The binder covers a patch of a bacterial YCII-related domain-containing protein where a helical stretch, nearby strands and loops present hydrophobic side chains among charged ones. All structures and outcomes here are computed, and none has been tested by experiment.

Target sequence: MPAESDQRQPPTFSGQTMRKYAFIYFLGEDIDTIRNSLGQHVRYWKGLGLDYYVNGPFADRSGGLIVFSSDSPEKAGKIIAQDPLVKAGAVGQYWLKEWVA

Starting minibinder, 79 residues: SLFFTGMTSEELTKFFSQFSPEELRKQITSLKPQIAGILPHLKEEDLEKMTKEELVNLLRYMVEILTIWENGASDDDDQ

Folding the sequences together gives this model.
Amino acid sequence: MPAESDQRQPPTFSGQTMRKYAFIYFLGEDIDTIRNSLGQHVRYWKGLGLDYYVNGPFADRSGGLIVFSSDSPEKAGKIIAQDPLVKAGAVGQYWLKEWVA
Amino acid sequence: SLFFTGMTSEELTKFFSQFSPEELRKQITSLKPQIAGILPHLKEEDLEKMTKEELVNLLRYMVEILTIWENGASDDDDQ
Repeated sequence: MPAESDQRQPPTFSGQTMRKYAFIYFLGEDIDTIRNSLGQHVRYWKGLGLDYYVNGPFADRSGGLIVFSSDSPEKAGKIIAQDPLVKAGAVGQYWLKEWVA
Repeated sequence: SLFFTGMTSEELTKFFSQFSPEELRKQITSLKPQIAGILPHLKEEDLEKMTKEELVNLLRYMVEILTIWENGASDDDDQ
């Protein structure tokens, strides 16, 4: 039985046990910075041990998509802020959206 | 690409230095569609003006990015 303390809370949606976020990002044009940070970026995401993690670059390598598990948009934003590509200033623009699928 | 997986920057430089500038330009042109998003201003006339050392360095960077950043990277294993 869930440990809910308030009987007036709406029912928990049992099919939605994991929240997912889409991180869509586009890189700048500084190829040296991208090359120097890209390996760290890959290791960072793999090292997080996330329950859900799928990623890939766009076909022209203009950027990529990472879909990953997180408990809240605030926590998801903190994960992204620590991405080595973001920290190096290699990301020109990005979006973060909760993905229901 | 899988052919270059695991090669260091020094190994790639040595490997690409074996080719002529013409061969290097052909390889860069062949790879450009896969990386055009971060090289939108690179034109064929720019390749003609580059020294061999510059062509080797550009091709090495392109290969390194493509190798690190593989299509459809796996969820579980990086090796």

At the start, binder Ile38, Ile65, Ile68 and Trp69 cover hydrophobic surface that includes target Leu27, Ile31, Ile34 and Leu38. Each design alters the current lead, the best binder so far.

If Glu70→Lys goes into the binder, is the complex more or less stable? About equally stable, by prediction. In the binder's fourth helix, the glutamate has no lasting contact, and lysine only grazes target Pro57 and Arg61. Binder Ile65 loses touch with target Leu38, and the starting design stays.

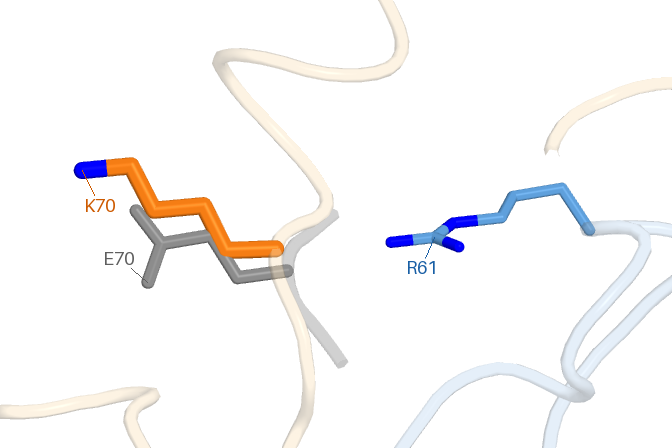
Glu70→Lys near target Arg61, with the old side chain gray, the new one orange and target residues blue. Dashes in these pictures mark polar contacts in a single prediction; some don't hold up in repeat predictions, and the text doesn't count them.

Is Tyr61→Trp a favourable change for binding? It is predicted to be neutral. Tyrosine, in the fourth helix, lies against target Ile31 and hydrogen-bonds to Asp32. Tryptophan keeps Ile31 but trades Asp32 for Arg35, while binder Ile38 and Leu39 lose hydrophobic contacts. Gains and losses may cancel, and the change is dropped.

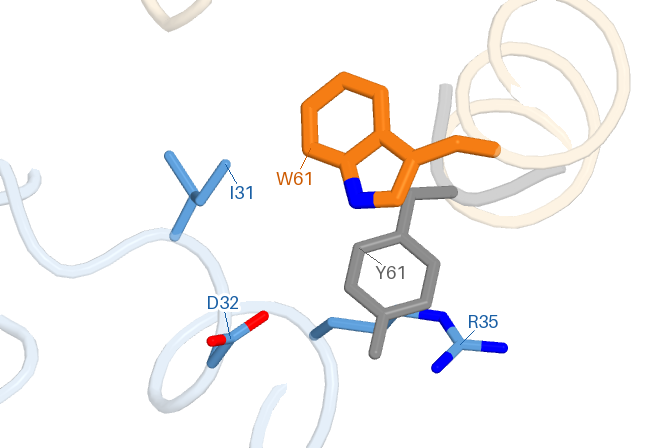
Tyr61→Trp beside target Ile31, Asp32 and Arg35.

Does Tyr61→Asn strengthen the binder's hold? Yes, predicted binding is far stronger. Asparagine keeps the contact with target Ile31 and the hydrogen bond to Asp32, and also meets Arg35. Unlike tryptophan, it costs its neighbours no contacts, suggesting that a compact polar group suits this spot. This design becomes the current lead.

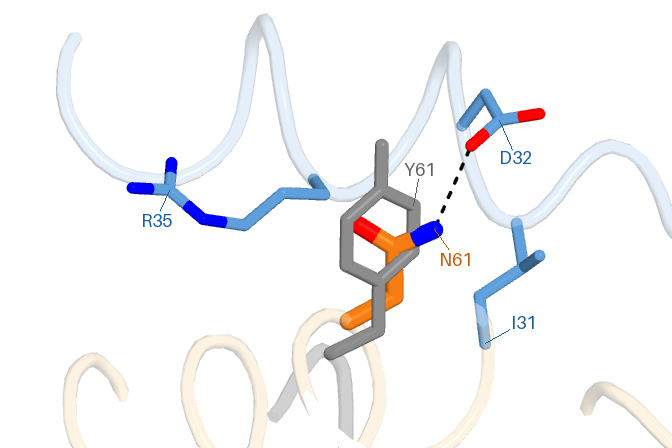
Tyr61→Asn beside target Ile31, Asp32 and Arg35.

Is the effect of Trp69→Met on affinity positive, negative or null? Positive, as computed. From the fourth helix, methionine still rests against target Leu38, Pro57 and Arg61, though it no longer reaches Leu27, and binder Pro40 eases away from target Glu29. The contacts alone do not explain the gain; a flexible chain may fit more easily than a rigid ring. Met69 is carried forward.

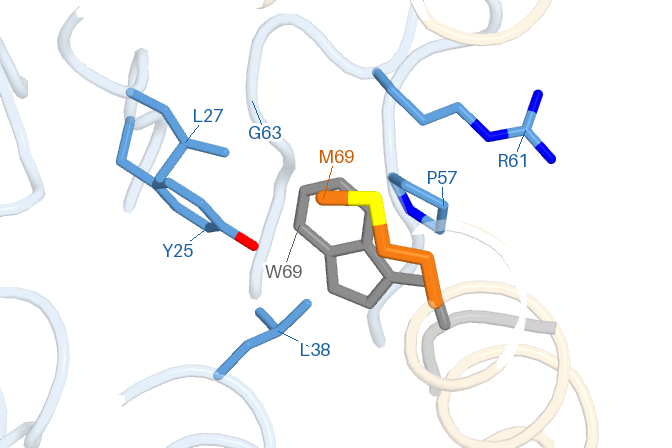
Trp69→Met among target residues including Leu27, Leu38, Pro57 and Arg61.

What would you expect from Thr13→Ser? Expect roughly unchanged binding. Neither residue engages the target from this first-helix position. A salt bridge that binder Glu70 makes with target Arg61 in the current lead disappears at little apparent cost. Thr13 stays.

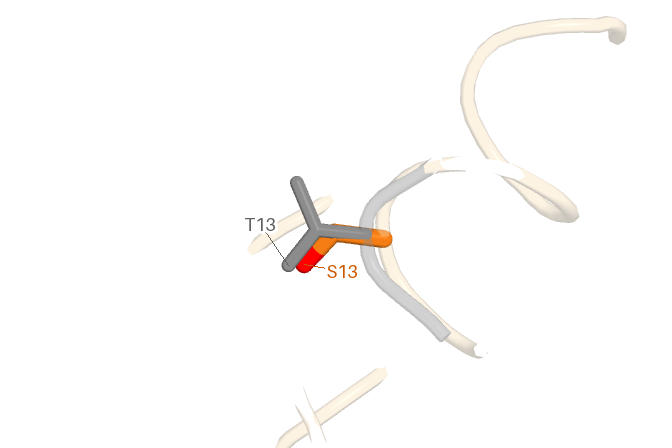
Thr13→Ser, with no target residue close enough to draw.

In which direction does Ile68→His push binding? Sharply downward, in the prediction. Isoleucine, in the fourth helix, nestles against target Arg35, Leu38 and Gly39. The variant cannot be placed reliably on the target, so its contacts are unknown, but a polar ring probably fits poorly on this close, largely nonpolar surface. Ile68 stays.

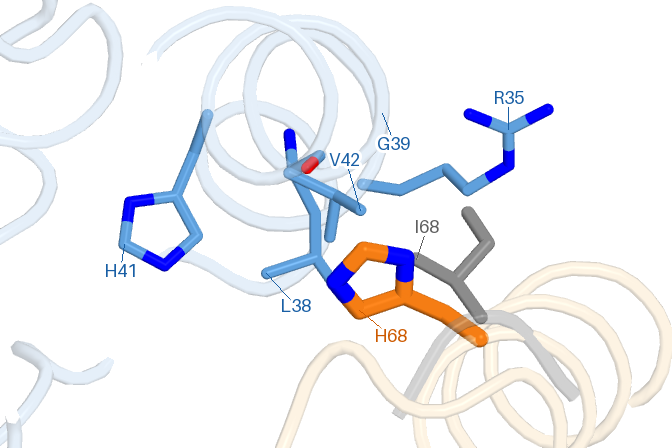
Ile68→His laid onto the earlier design's pose, near target residues including Arg35, Leu38 and Gly39.

With Ala73→Gln, is the complex more or less stable? Its modelled stability is about the same. Alanine, in the binder's tail, has no persistent contact, and the longer glutamine merely brushes target Val42. The change is not kept.

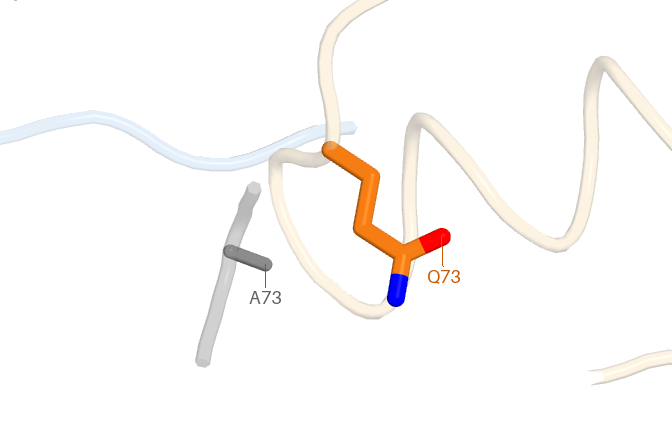
Ala73→Gln, with the old binder laid onto the new pose and no target residue drawn.

Could Gln79→Glu be called favourable for binding? It is neither favourable nor harmful, by prediction. The binder's last residue finds no regular partner in either form, so the added charge seems to go unused. Gln79 remains.

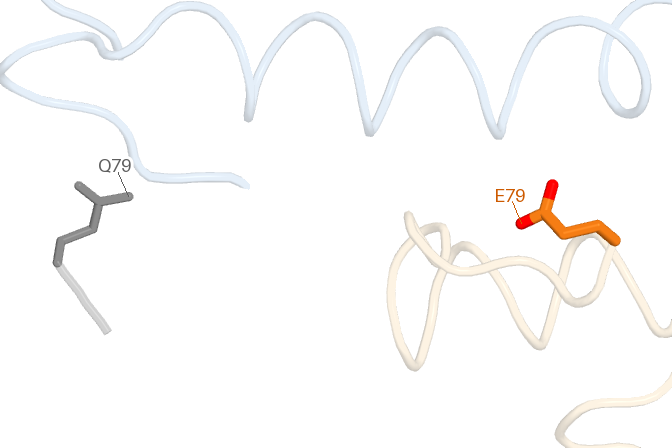
Gln79→Glu, with the old binder laid onto the new pose and no target residue drawn.

Do Pro40→Lys, Glu64→Asp and Asp75→Glu together strengthen the hold? Yes, predicted binding improves. Loop position 40 gives up a faint contact with target Glu29, and position 75 stays unengaged. In the fourth helix, the shorter Asp64 preserves the salt bridge to target Arg35, which also gains a hydrogen bond from binder Ser9. A better arrangement around that arginine may be responsible, but no single change can be credited. All three enter the current lead.

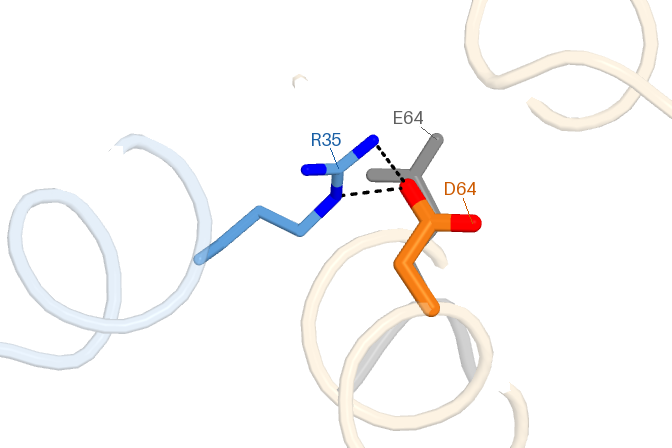
Glu64→Asp beside target Arg35.

Is the joint effect of Phe15→Tyr, Ser20→Thr and Ala36→Ile on affinity positive, negative or null? Negative, as modelled. Positions 15 and 20 lie off the interface before and after, and position 36, in the second helix, only skims target Asp60 either way. Binder Leu39 loses target Ile31, which may contribute, though the cause is unclear. None is kept.

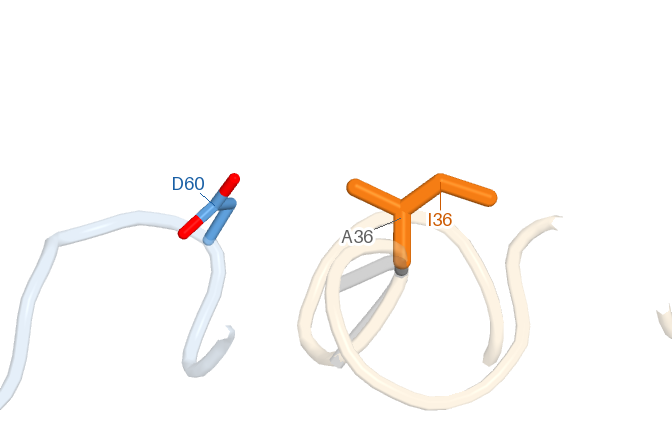
Ala36→Ile beside target Asp60.

What would you expect from combining Glu11→Gln, Thr13→Ser and Ile35→Leu? Expect much the same binding. The two first-helix positions remain unengaged. In the second helix, Leu35 settles against target Arg61, where isoleucine only grazes Asp60 and Arg61. That gain may offset the lost links from binder Ser9 to target Arg35 and binder Leu39 to target Ile31. The current lead stands.

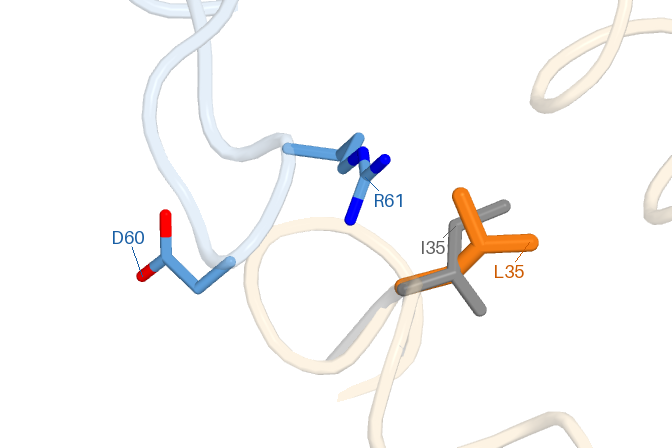
Ile35→Leu beside target Asp60 and Arg61.

Which way does Ser9→Asn move binding? Downward, by computation. Serine, in the first helix, hydrogen-bonds to target Arg35, whereas asparagine makes only glancing contact. The small hydroxyl probably has a reach and orientation that the larger amide cannot match. Ser9 stays.

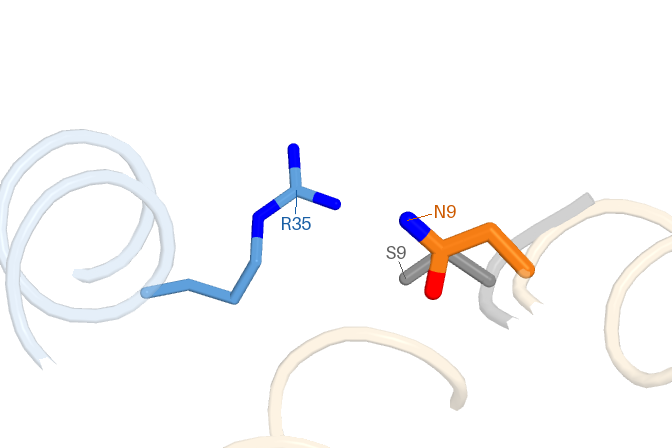
Ser9→Asn beside target Arg35.

If Ile38→Lys, Glu70→Asp and Asp77→Tyr go in together, is the complex more or less stable? Far less stable, in the prediction. Ile38, in the second helix, touches target Leu27, Ile31 and Ile34; lysine keeps Leu27 but leaves both isoleucines for Gly28 and Glu29. In the tail, tyrosine forfeits Asp77's salt bridge to target Arg35, while Asp70 gains one to target Arg61. Binder Gly37 loses its backbone hydrogen bond to target Asp60, and binder Met69 shifts from target Leu38 to Leu27 and Gly63. Charge at a hydrophobic site and the lost bridge are plausible causes that cannot be separated. All three are dropped.

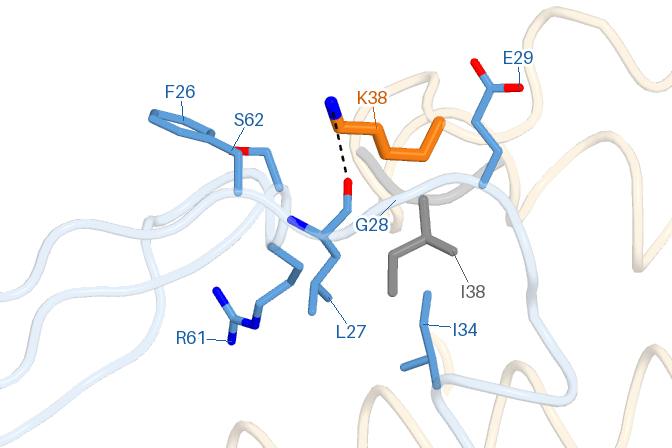
Ile38→Lys among target residues including Leu27, Gly28, Glu29 and Ile34.

Are Ser9→Pro, Met62→Arg and Ser74→Glu favourable as a set? No, they are predicted to be strongly unfavourable. Proline removes the hydrogen bond to target Arg35, arginine gives up methionine's light touch on target Ile31 from the fourth helix, and position 74 stays unengaged. Binder Ile38, His41 and Ile65 lose interactions with target Ile34, Glu29 and Ile31, respectively. This suggests a broad disturbance that a new salt bridge from binder Lys40 to target Asp60 cannot repay. The set is discarded.

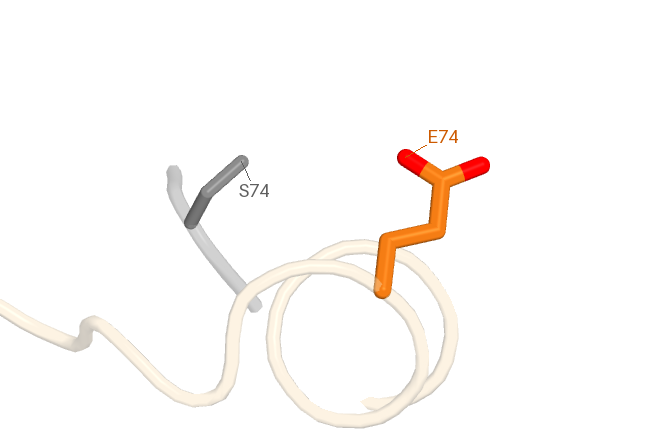
Ser74→Glu, with the old binder laid onto the new pose and no target residue drawn.

Do Leu58→Ile, Glu70→Asp and Asp78→Glu tighten the binder's grip? No, predicted binding weakens. In the fourth helix, position 58 keeps only a trace of its contact with target Ile31, and in the tail, position 78 loses its salt bridge to target Arg43. Asp70 again pairs with target Arg61, and binder Met69 again leaves target Leu38. Each swap preserves chemical character, so shape and length probably matter. None is adopted.

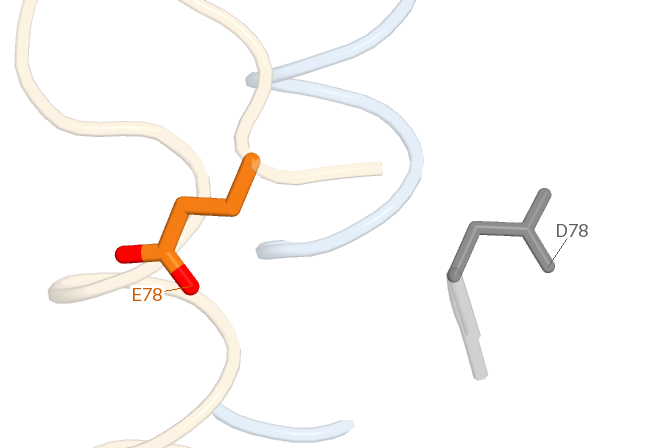
Asp78→Glu, with the old binder laid onto the new pose and no target residue drawn.

Is the effect of Asn57→Lys on affinity positive, negative or null? Essentially null, as computed. Asparagine has no stable contact from this fourth-helix position, while lysine forms a salt bridge with target Asp32. The cost of shedding water and ordering a long side chain may cancel the benefit. Asn57 stays.

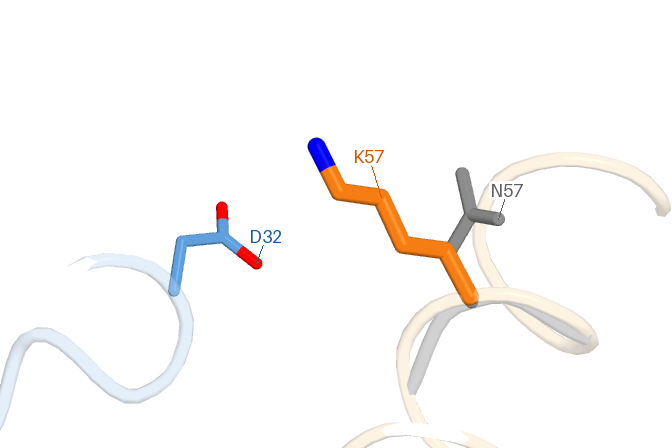
Asn57→Lys beside target Asp32.

The best design overall carries Pro40→Lys, Tyr61→Asn, Glu64→Asp, Trp69→Met and Asp75→Glu. It is predicted to bind far better than the start, with a confidently modelled interface.

Final sequence: SLFFTGMTSEELTKFFSQFSPEELRKQITSLKPQIAGILKHLKEEDLEKMTKEELVNLLRNMVDILTIMENGASEDDDQ

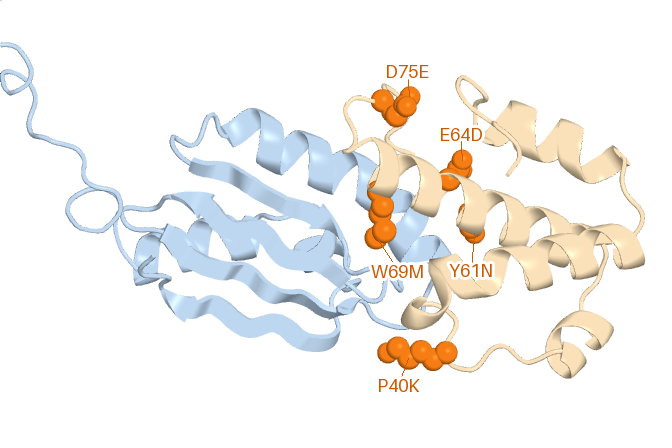
The final complex, with the target pale blue, the binder pale orange and side chains that differ from the start as orange spheres.

Against this target, the predictions favour a hydrophobic centre. Binder Ile38, Leu39, Leu58, Ile65 and Ile68 cover target Leu27, Ile31, Ile34 and Leu38, with methionine preferred to tryptophan at position 69. Around target Asp32 and Arg35, they favour compact polar or acidic binder residues: Asn61 in place of an aromatic, Ser9 and Asp64. The best design also links binder Asp77 and Asp78 to target Arg35 and Arg43, binder His41 to target Glu29, and the backbone of binder Gly37 to target Asp60.

The predictions argue against histidine at binder position 68 and asparagine at 9. Less certainly, because the changes come in groups, they argue against charge at 38 or 62, proline at 9, and replacing Asp77 or Asp78. An extra salt bridge does not assure a predicted gain, and single changes away from the interface make little difference.